# Tuning a nanobody against a bacterial Ner domain

The target was a bacterial Ner winged helix-turn-helix DNA-binding domain-containing protein, and the starting design was a 124-residue nanobody that had no reliable modelled position on it. All structures and binding outcomes here were computed, and none was measured.

Target sequence: MATLQPPKKDAERRAWIKYQLELRGYNFASIARELGVDRSAPKSVFSKHYPKMERAIAERLGLTAEELWPERYPTGEQITRKRRSRQ

Starting nanobody: QVQLQQSGGGLVQAGGSLRLSCAASGRTESLLVLGWFRQAPGKEREFVGGINLLVGRTTYADSVRGRFTISRDDAKATVYLQMNSLKPEDTAVYYCATSKTFSGRWRAENFDIWGQGTQVTVSS

Folding the sequences together gives this model.
Amino acid sequence: MATLQPPKKDAERRAWIKYQLELRGYNFASIARELGVDRSAPKSVFSKHYPKMERAIAERLGLTAEELWPERYPTGEQITRKRRSRQ
Amino acid sequence: QVQLQQSGGGLVQAGGSLRLSCAASGRTESLLVLGWFRQAPGKEREFVGGINLLVGRTTYADSVRGRFTISRDDAKATVYLQMNSLKPEDTAVYYCATSKTFSGRWRAENFDIWGQGTQVTVSS
């Protein structure tokens, strides 16, 4: 049984991700350097769907992007519901 | 600064069960993964199964899937390998290993903190 799960609320999730990365010697600047993007680019992951950055962060935590941001990777049933409700 | 202490091995007849324990001590909060590996005489060390310590997701080698189960007790900082339906080919020295990082692959060279090993012998 998992002791902790990633928080689903944005502010808590951001803090949790930062903490877990720092424990392992990573930070957003180092991830940006490895991806060849501007050092400010990782901030966007907390405000919008940014698959490349999501995967890079998740990989360093041994997770998938879907495990950290499940709302950004809905199932087929969830996608169908979202489409109908938006119409 | 992390140490792993193993226990639970021994001799068992084919079809039997054993549970191995791997107790972690020291600064364990930064650990990301824990893997079980085994090495039979004259063979290379091979992956058996592993767990992501953040979310509890487990992965198993095909040769043990459905027979072995990883569980944990976070209060004791201990991970278990429950081994059921044991076969003579499961005979090996079993090791637990842990790491703060994970490369996406369960390879022994990617782990730097190892338990002392415990012998499992399965007789026919």

Numbering runs sequentially along each chain, without an antibody scheme. Target residues are labelled as such, and all others belong to the nanobody. Each mutant was made from the running best and compared with it.

## Leucine 31 to methionine

Leu31, in the CDR1 loop, had no dependable contacts to begin with. With methionine, interaction with the target was predicted to be favoured, and this mutant became the running best. Met31 rested against target Met1, and its backbone hydrogen-bonded to target Arg24. The flexible, unbranched side chain may have helped the loop settle.

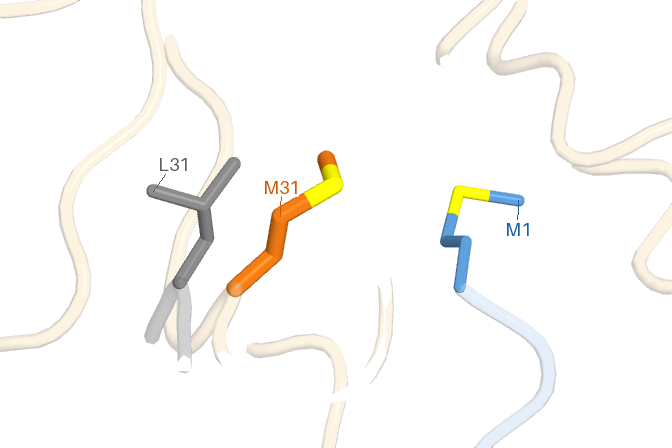
Leucine 31 to methionine near target Met1, with the old side chain gray, the new one orange and the target blue. Each close-up shows one of several predicted models, with close polar atoms joined by dashes; only those that persist from model to model count as bonds in the text.

## Arginine 57 to lysine

In CDR2, Arg57 formed a salt bridge with target Glu67 and a hydrogen bond to the backbone of target Gly62. The lysine mutant showed poorer predicted binding and was dropped. Its placement became uncertain, suggesting that positive charge alone could not replace arginine's broad hydrogen-bonding tip.

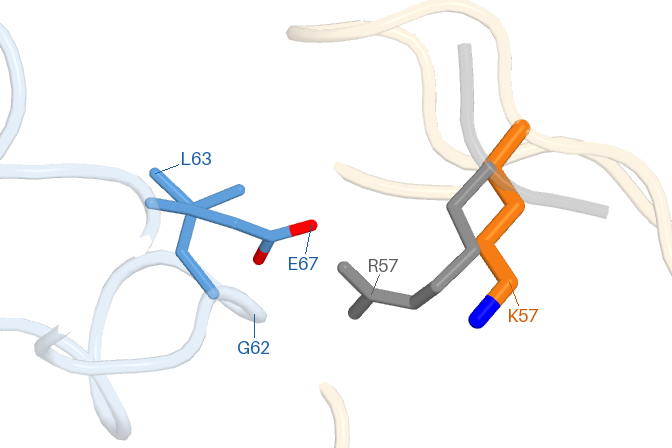
Arginine 57 to lysine, with target Gly62, Leu63 and Glu67.

## Serine 30 to isoleucine and threonine 101 to lysine

Ser30 bonded to target Arg24 through its backbone, while Thr101 in CDR3 grazed target Arg24 and Tyr26. The model expected binding to rise, and both changes were kept. Ile30 preserved the backbone bond and Lys101 lay against both target residues, although Met31 left target Met1. Lysine's long hydrocarbon stem may have helped, but neither change was tested alone.

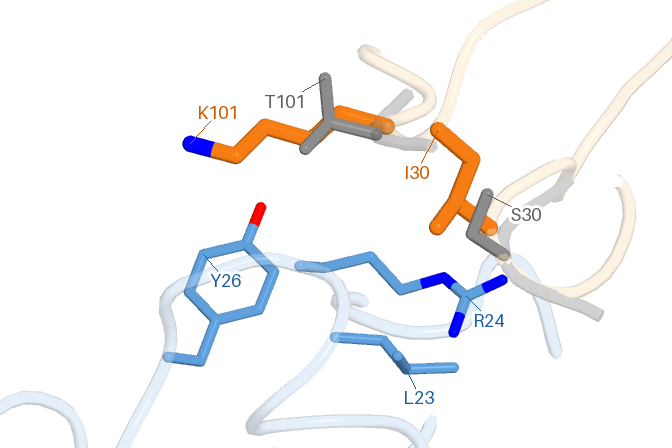
Serine 30 to isoleucine and threonine 101 to lysine, with target Leu23, Arg24 and Tyr26.

## Phenylalanine 102 to tryptophan

Phe102 sat against target Gly62. Tryptophan was predicted to favour the interaction and was carried forward. It touched the same glycine, so no new partner explained the gain, though a wider ring might cover the exposed backbone better.

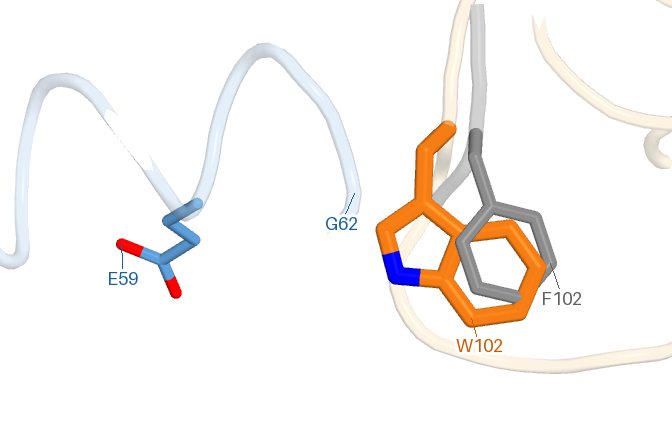
Phenylalanine 102 to tryptophan, with target Glu59 and Gly62.

## Leucine 53 to asparagine and arginine 57 to asparagine

Leu53 touched target Met1, and Arg57 held target Gly62 and Glu67. This mutant showed far poorer computed binding and was discarded. Asn53 still reached the methionine, but Asn57 had no stable partner. The backbone bonds from Ile30 and Met31 to target Arg24 also vanished, so the disturbance extended into CDR1.

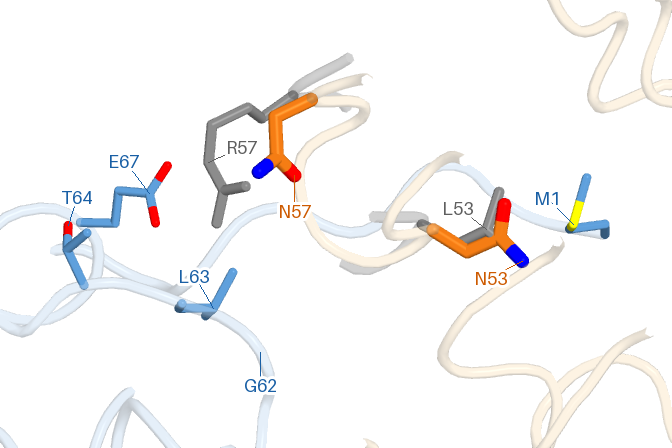
Leucine 53 and arginine 57 each to asparagine, with target Met1, Gly62 and Glu67.

## Isoleucine 30 to tyrosine, leucine 32 to isoleucine and asparagine 52 to isoleucine

Ile30's backbone bonded to target Arg24, Leu32 leaned on target Arg24 and Leu61, and Asn52 hydrogen-bonded to the backbone of target Leu61 and Gly62. The model expected binding to fall steeply, so the running best stood. No reliable arrangement emerged, and no single change could be blamed.

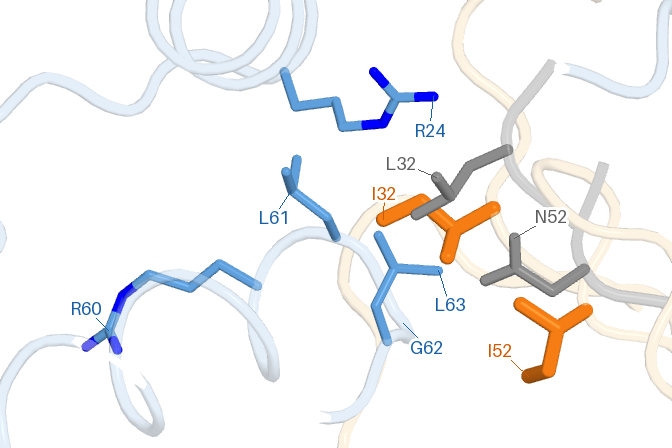
Leucine 32 and asparagine 52 each to isoleucine, with target Arg24, Leu61 and Gly62.

## Arginine 57 to asparagine, lysine 100 to glycine and tryptophan 102 to leucine

Arg57 linked target Gly62 and Glu67, Lys100's backbone bonded to target Arg24, and Trp102 covered target Gly62. Interaction was predicted to be strongly disfavoured, and the mutant was rejected. The model could not place it confidently, perhaps because three contacting side chains had shrunk at once.

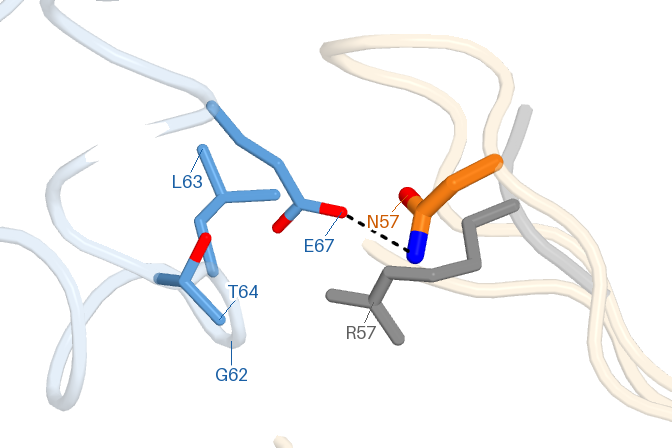
Arginine 57 to asparagine, with target Gly62, Thr64 and Glu67.

## Arginine 27 to threonine, isoleucine 30 to valine and leucine 53 to alanine

Arg27 brushed target Leu23, Ile30 made its backbone bond to target Arg24, and Leu53 touched target Met1. The mutant showed poorer predicted binding and was set aside. Thr27 lost touch, while Val30 and Ala53 kept their partners and framework Arg72 reached target Met1. The smaller side chains may have buried less surface.

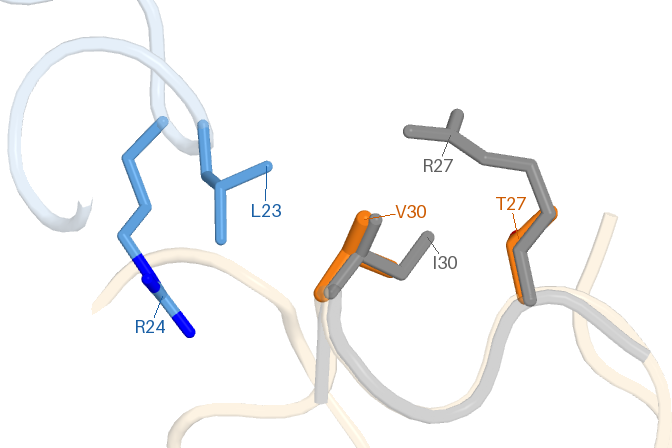
Arginine 27 to threonine and isoleucine 30 to valine, with target Leu23 and Arg24.

## Arginine 57 to asparagine

Here only Arg57, the partner of target Gly62 and Glu67, was changed. The model expected binding to fall sharply, and arginine stayed. Asn57 hydrogen-bonded to target Glu67 but lost the salt bridge and the backbone bond. This change alone was therefore costly, probably because asparagine is short and neutral.

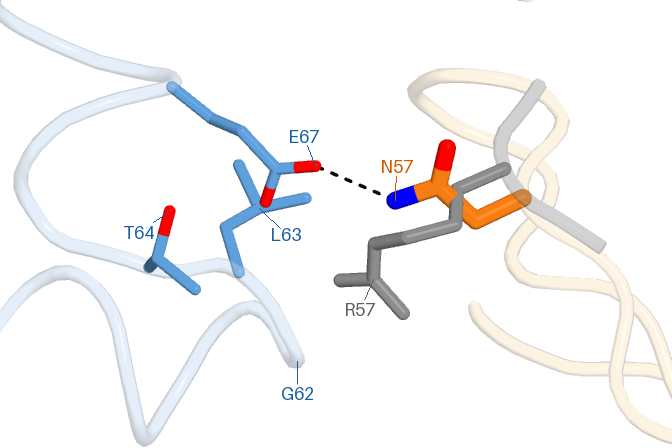
Arginine 57 to asparagine, with target Gly62, Leu63, Thr64 and Glu67.

## Arginine 27 to glutamine, glutamate 29 to alanine and methionine 31 to aspartate

Arg27 skimmed target Leu23, Glu29 lightly touched target Tyr19, Leu23 and Arg24, and Met31's backbone bonded to target Arg24. Interaction was computed to be heavily disfavoured, and none of the changes was kept. The nanobody had no dependable placement. A charge in place of the nonpolar Met31 was a plausible but unproven cause.

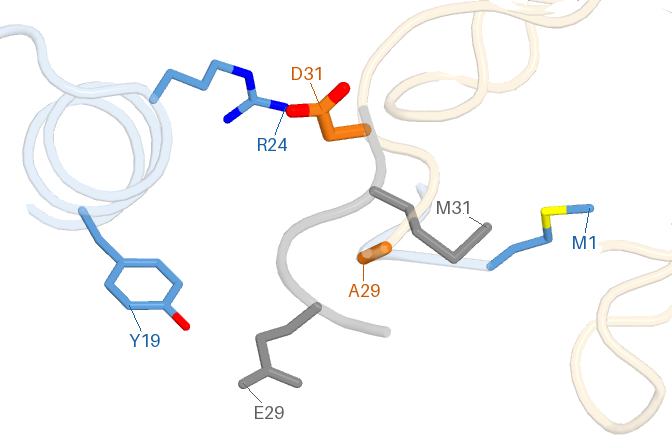
Glutamate 29 to alanine and methionine 31 to aspartate, with target Met1, Tyr19 and Arg24.

## Methionine 31 to leucine

This change restored the original residue where Met31's backbone bonded to target Arg24. The mutant showed much poorer predicted binding, so methionine remained. Leu31 kept the bond, Lys101 slipped off target Arg24, and framework Asp74 gained a backbone bond to target Met1. These small shifts did not explain so large a loss.

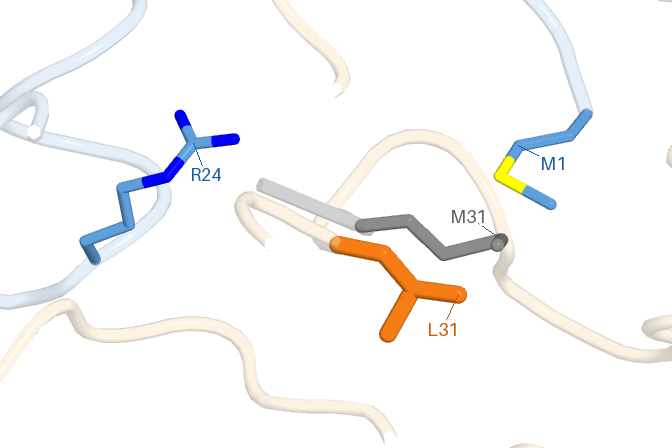
Methionine 31 to leucine, with target Met1 and Arg24.

## Leucine 32 to threonine, asparagine 52 to phenylalanine and lysine 100 to isoleucine

Leu32 lay against target Arg24 and Leu61, Asn52 bonded to the backbone of target Leu61 and Gly62, and Lys100's backbone bonded to target Arg24. The model expected binding to rise, making this mutant the running best.

Thr32 hydrogen-bonded to target Arg24 while still touching target Leu61. Phe52 covered target Gly62, and Ile100 packed against target Arg24, replacing Lys101 there. The CDR1 backbone bond from Ile30 passed to Glu29, Ile30 met target Leu23, and Val55 moved from target Pro6 to Glu67. Giving the target arginine a hydroxyl partner and one fewer positive neighbour may have helped, although the three changes shared the credit.

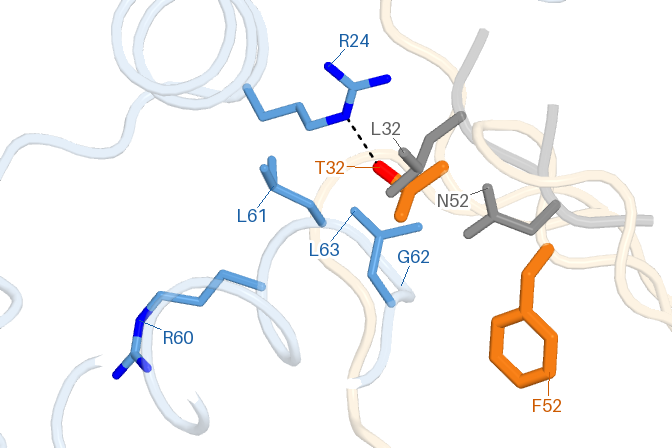
Leucine 32 to threonine and asparagine 52 to phenylalanine, with target Arg24, Leu61 and Gly62.

## Threonine 32 to arginine

Thr32 bridged target Arg24 and Leu61. With arginine, interaction was predicted to be strongly disfavoured, and threonine was retained. The complex became uncertain, probably because a long, positive side chain crowded and repelled target Arg24.

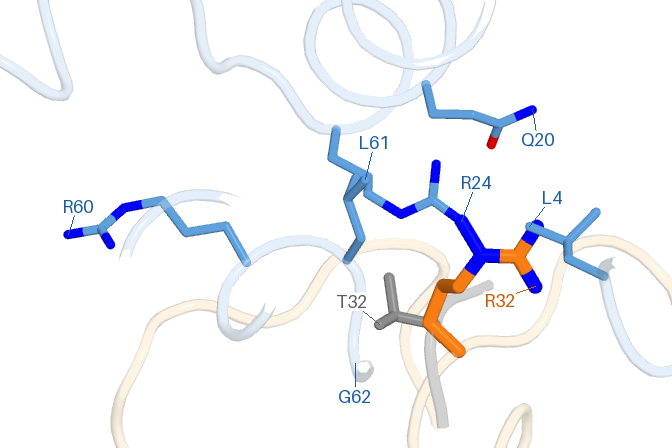
Threonine 32 to arginine, with target Gln20, Arg24 and Leu61.

## Threonine 28 to serine, threonine 32 to proline and phenylalanine 52 to valine

Thr28 touched target Met1, Thr32 joined target Arg24 and Leu61, and Phe52 covered target Gly62. The mutant showed far poorer modelled binding and was dropped. Ser28 bonded to the backbone of target Met1 and Val52 still met target Gly62, but Pro32 only grazed its partners. The nanobody shifted, and Glu29 and Met31 lost their bonds to target Arg24. Proline, rigid and lacking a hydroxyl, may have contributed.

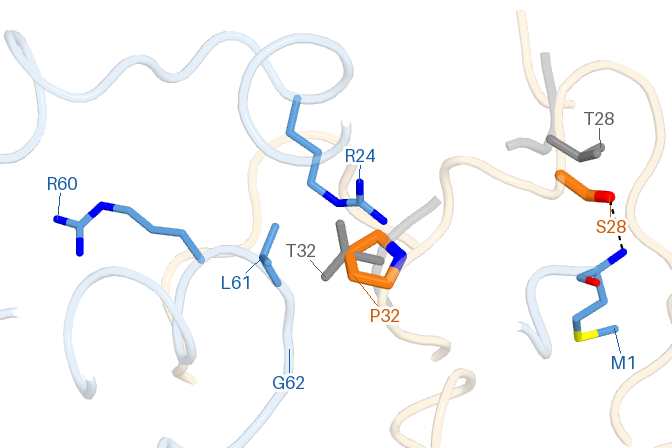
Threonine 28 to serine and threonine 32 to proline, with target Met1, Arg24 and Leu61.

## Tryptophan 102 to glutamate

In the running best, Trp102 only brushed target Tyr26, Glu59 and Gly62. For glutamate, the model expected binding to fall steeply, so tryptophan stayed. Glu102 found no lasting partner, and Glu29, Leu54 and Val55 each lost a contact. Repulsion from target Glu59 and loss of the ring were likely reasons.

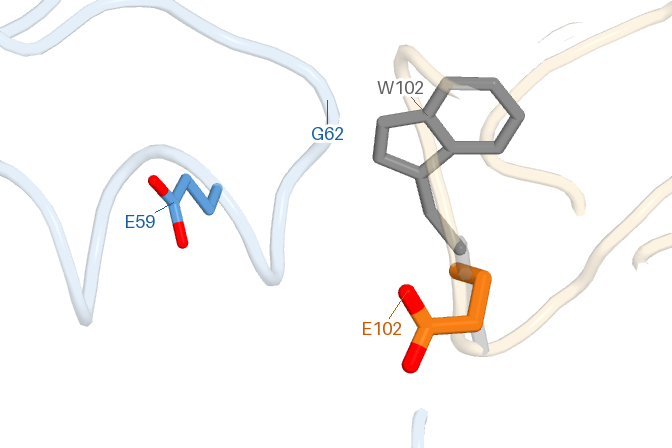
Tryptophan 102 to glutamate, with target Glu59 and Gly62.

## Lysine 101 to aspartate

Lys101 lay along target Gly25 and Tyr26. Aspartate was predicted to disfavour the interaction greatly and was not adopted. It hydrogen-bonded to target Tyr26, which apparently could not make up for the lost packing and reversed charge.

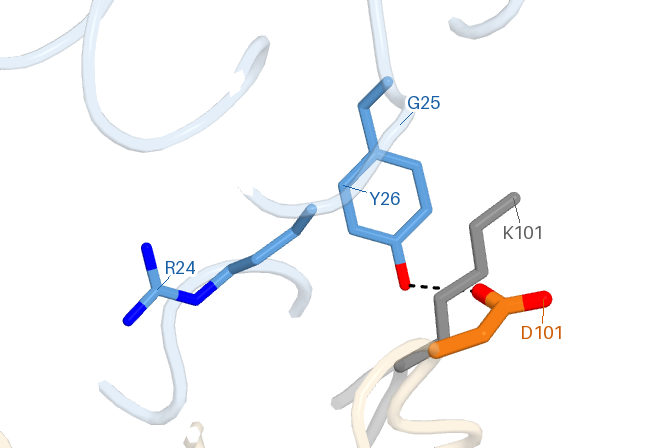
Lysine 101 to aspartate, with target Arg24, Gly25 and Tyr26.

## Threonine 32 to valine, phenylalanine 52 to leucine and lysine 101 to arginine

Thr32 engaged target Arg24 and Leu61, Phe52 covered target Gly62, and Lys101 rested on target Gly25 and Tyr26. The mutant showed much poorer predicted binding and was discarded. Val32 packed but could not hydrogen-bond, Leu52 made only glancing contact, and Ile100 left target Arg24. Arg101 formed salt bridges with target Glu34 and Glu59 but pressed against the positive target Arg60. Any of these drawbacks could have outweighed the new bridges.

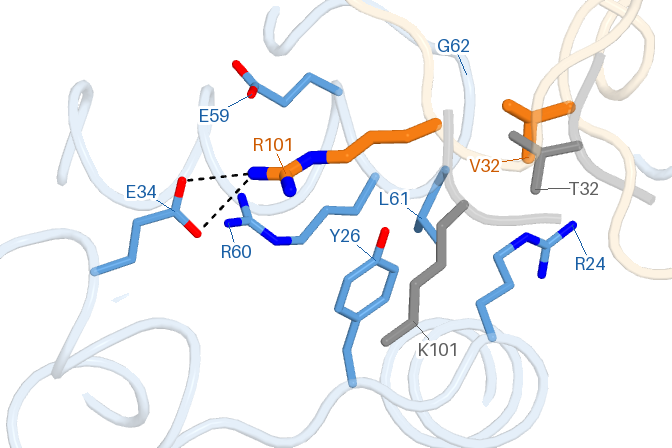
Threonine 32 to valine and lysine 101 to arginine, with target Arg24, Glu34, Glu59 and Arg60.

## Leucine 54 to tryptophan

Leu54 nestled against target Trp16, Gln20 and Leu61. The model expected binding to fall, and leucine was kept. Trp54 reached further, adding target Ala2, Leu4, Gln5 and Leu63, but Arg72 lost target Thr3 and Ile30 lost target Leu23. The bulky ring may have made its contacts at its neighbours' expense.

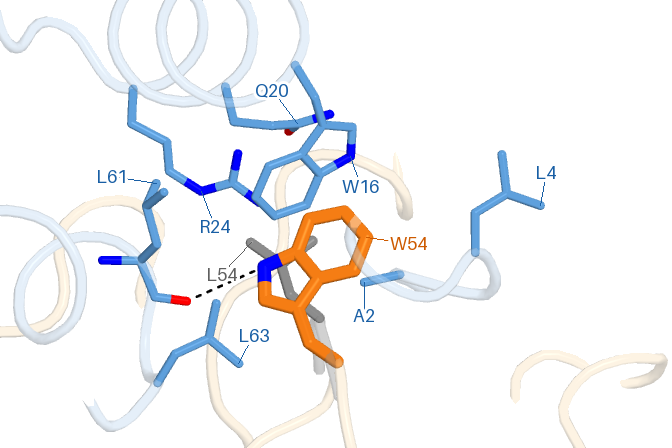
Leucine 54 to tryptophan, with target Leu4, Trp16, Gln20, Leu61 and Leu63.

## The resulting design

The best design overall carried Ile30, Met31, Thr32, Phe52, Ile100, Lys101 and Trp102 in place of the original residues. Its predicted binding was far better than the start's, and its interface was modelled with confidence.

Final nanobody: QVQLQQSGGGLVQAGGSLRLSCAASGRTEIMTVLGWFRQAPGKEREFVGGIFLLVGRTTYADSVRGRFTISRDDAKATVYLQMNSLKPEDTAVYYCATSIKWSGRWRAENFDIWGQGTQVTVSS

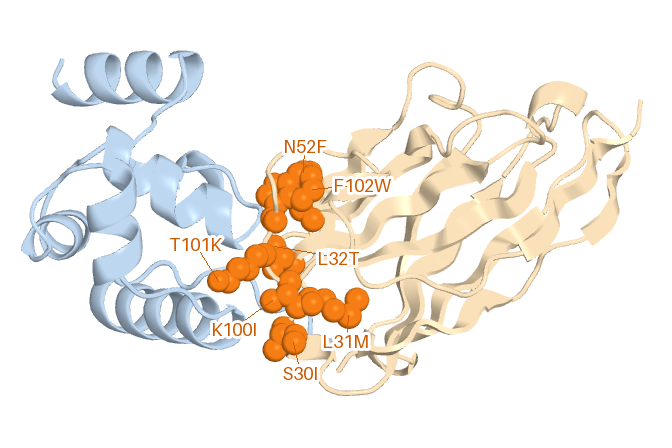
The final complex, with the target pale blue, the nanobody pale orange and the changed side chains as orange spheres.

## What this target wants

The predictions favoured surrounding target Arg24 with backbone hydrogen bonds from positions 29 and 31, a small hydroxyl side chain at 32 and nonpolar packing from 100. Thr32 and Ile100 arrived together with Phe52, over target Gly62, so their support was as a set.

Single changes supported methionine at 31, arginine at 57 for target Glu67, a long, positive lysine at 101 beside target Tyr26, and a large aromatic ring at 102. Leucine was preferred to tryptophan at 54, against target Trp16, Gln20 and Leu61. Thr28, Leu53 and framework residues Arg72, Asp74, Ala77 and Val79 held the target's N-terminus, although the framework was never varied.

The predictions argued against arginine at 32, acidic side chains at 101 or 102, and shortening Arg57. They also showed that extra contacts at one position did not ensure a better design when others were lost nearby.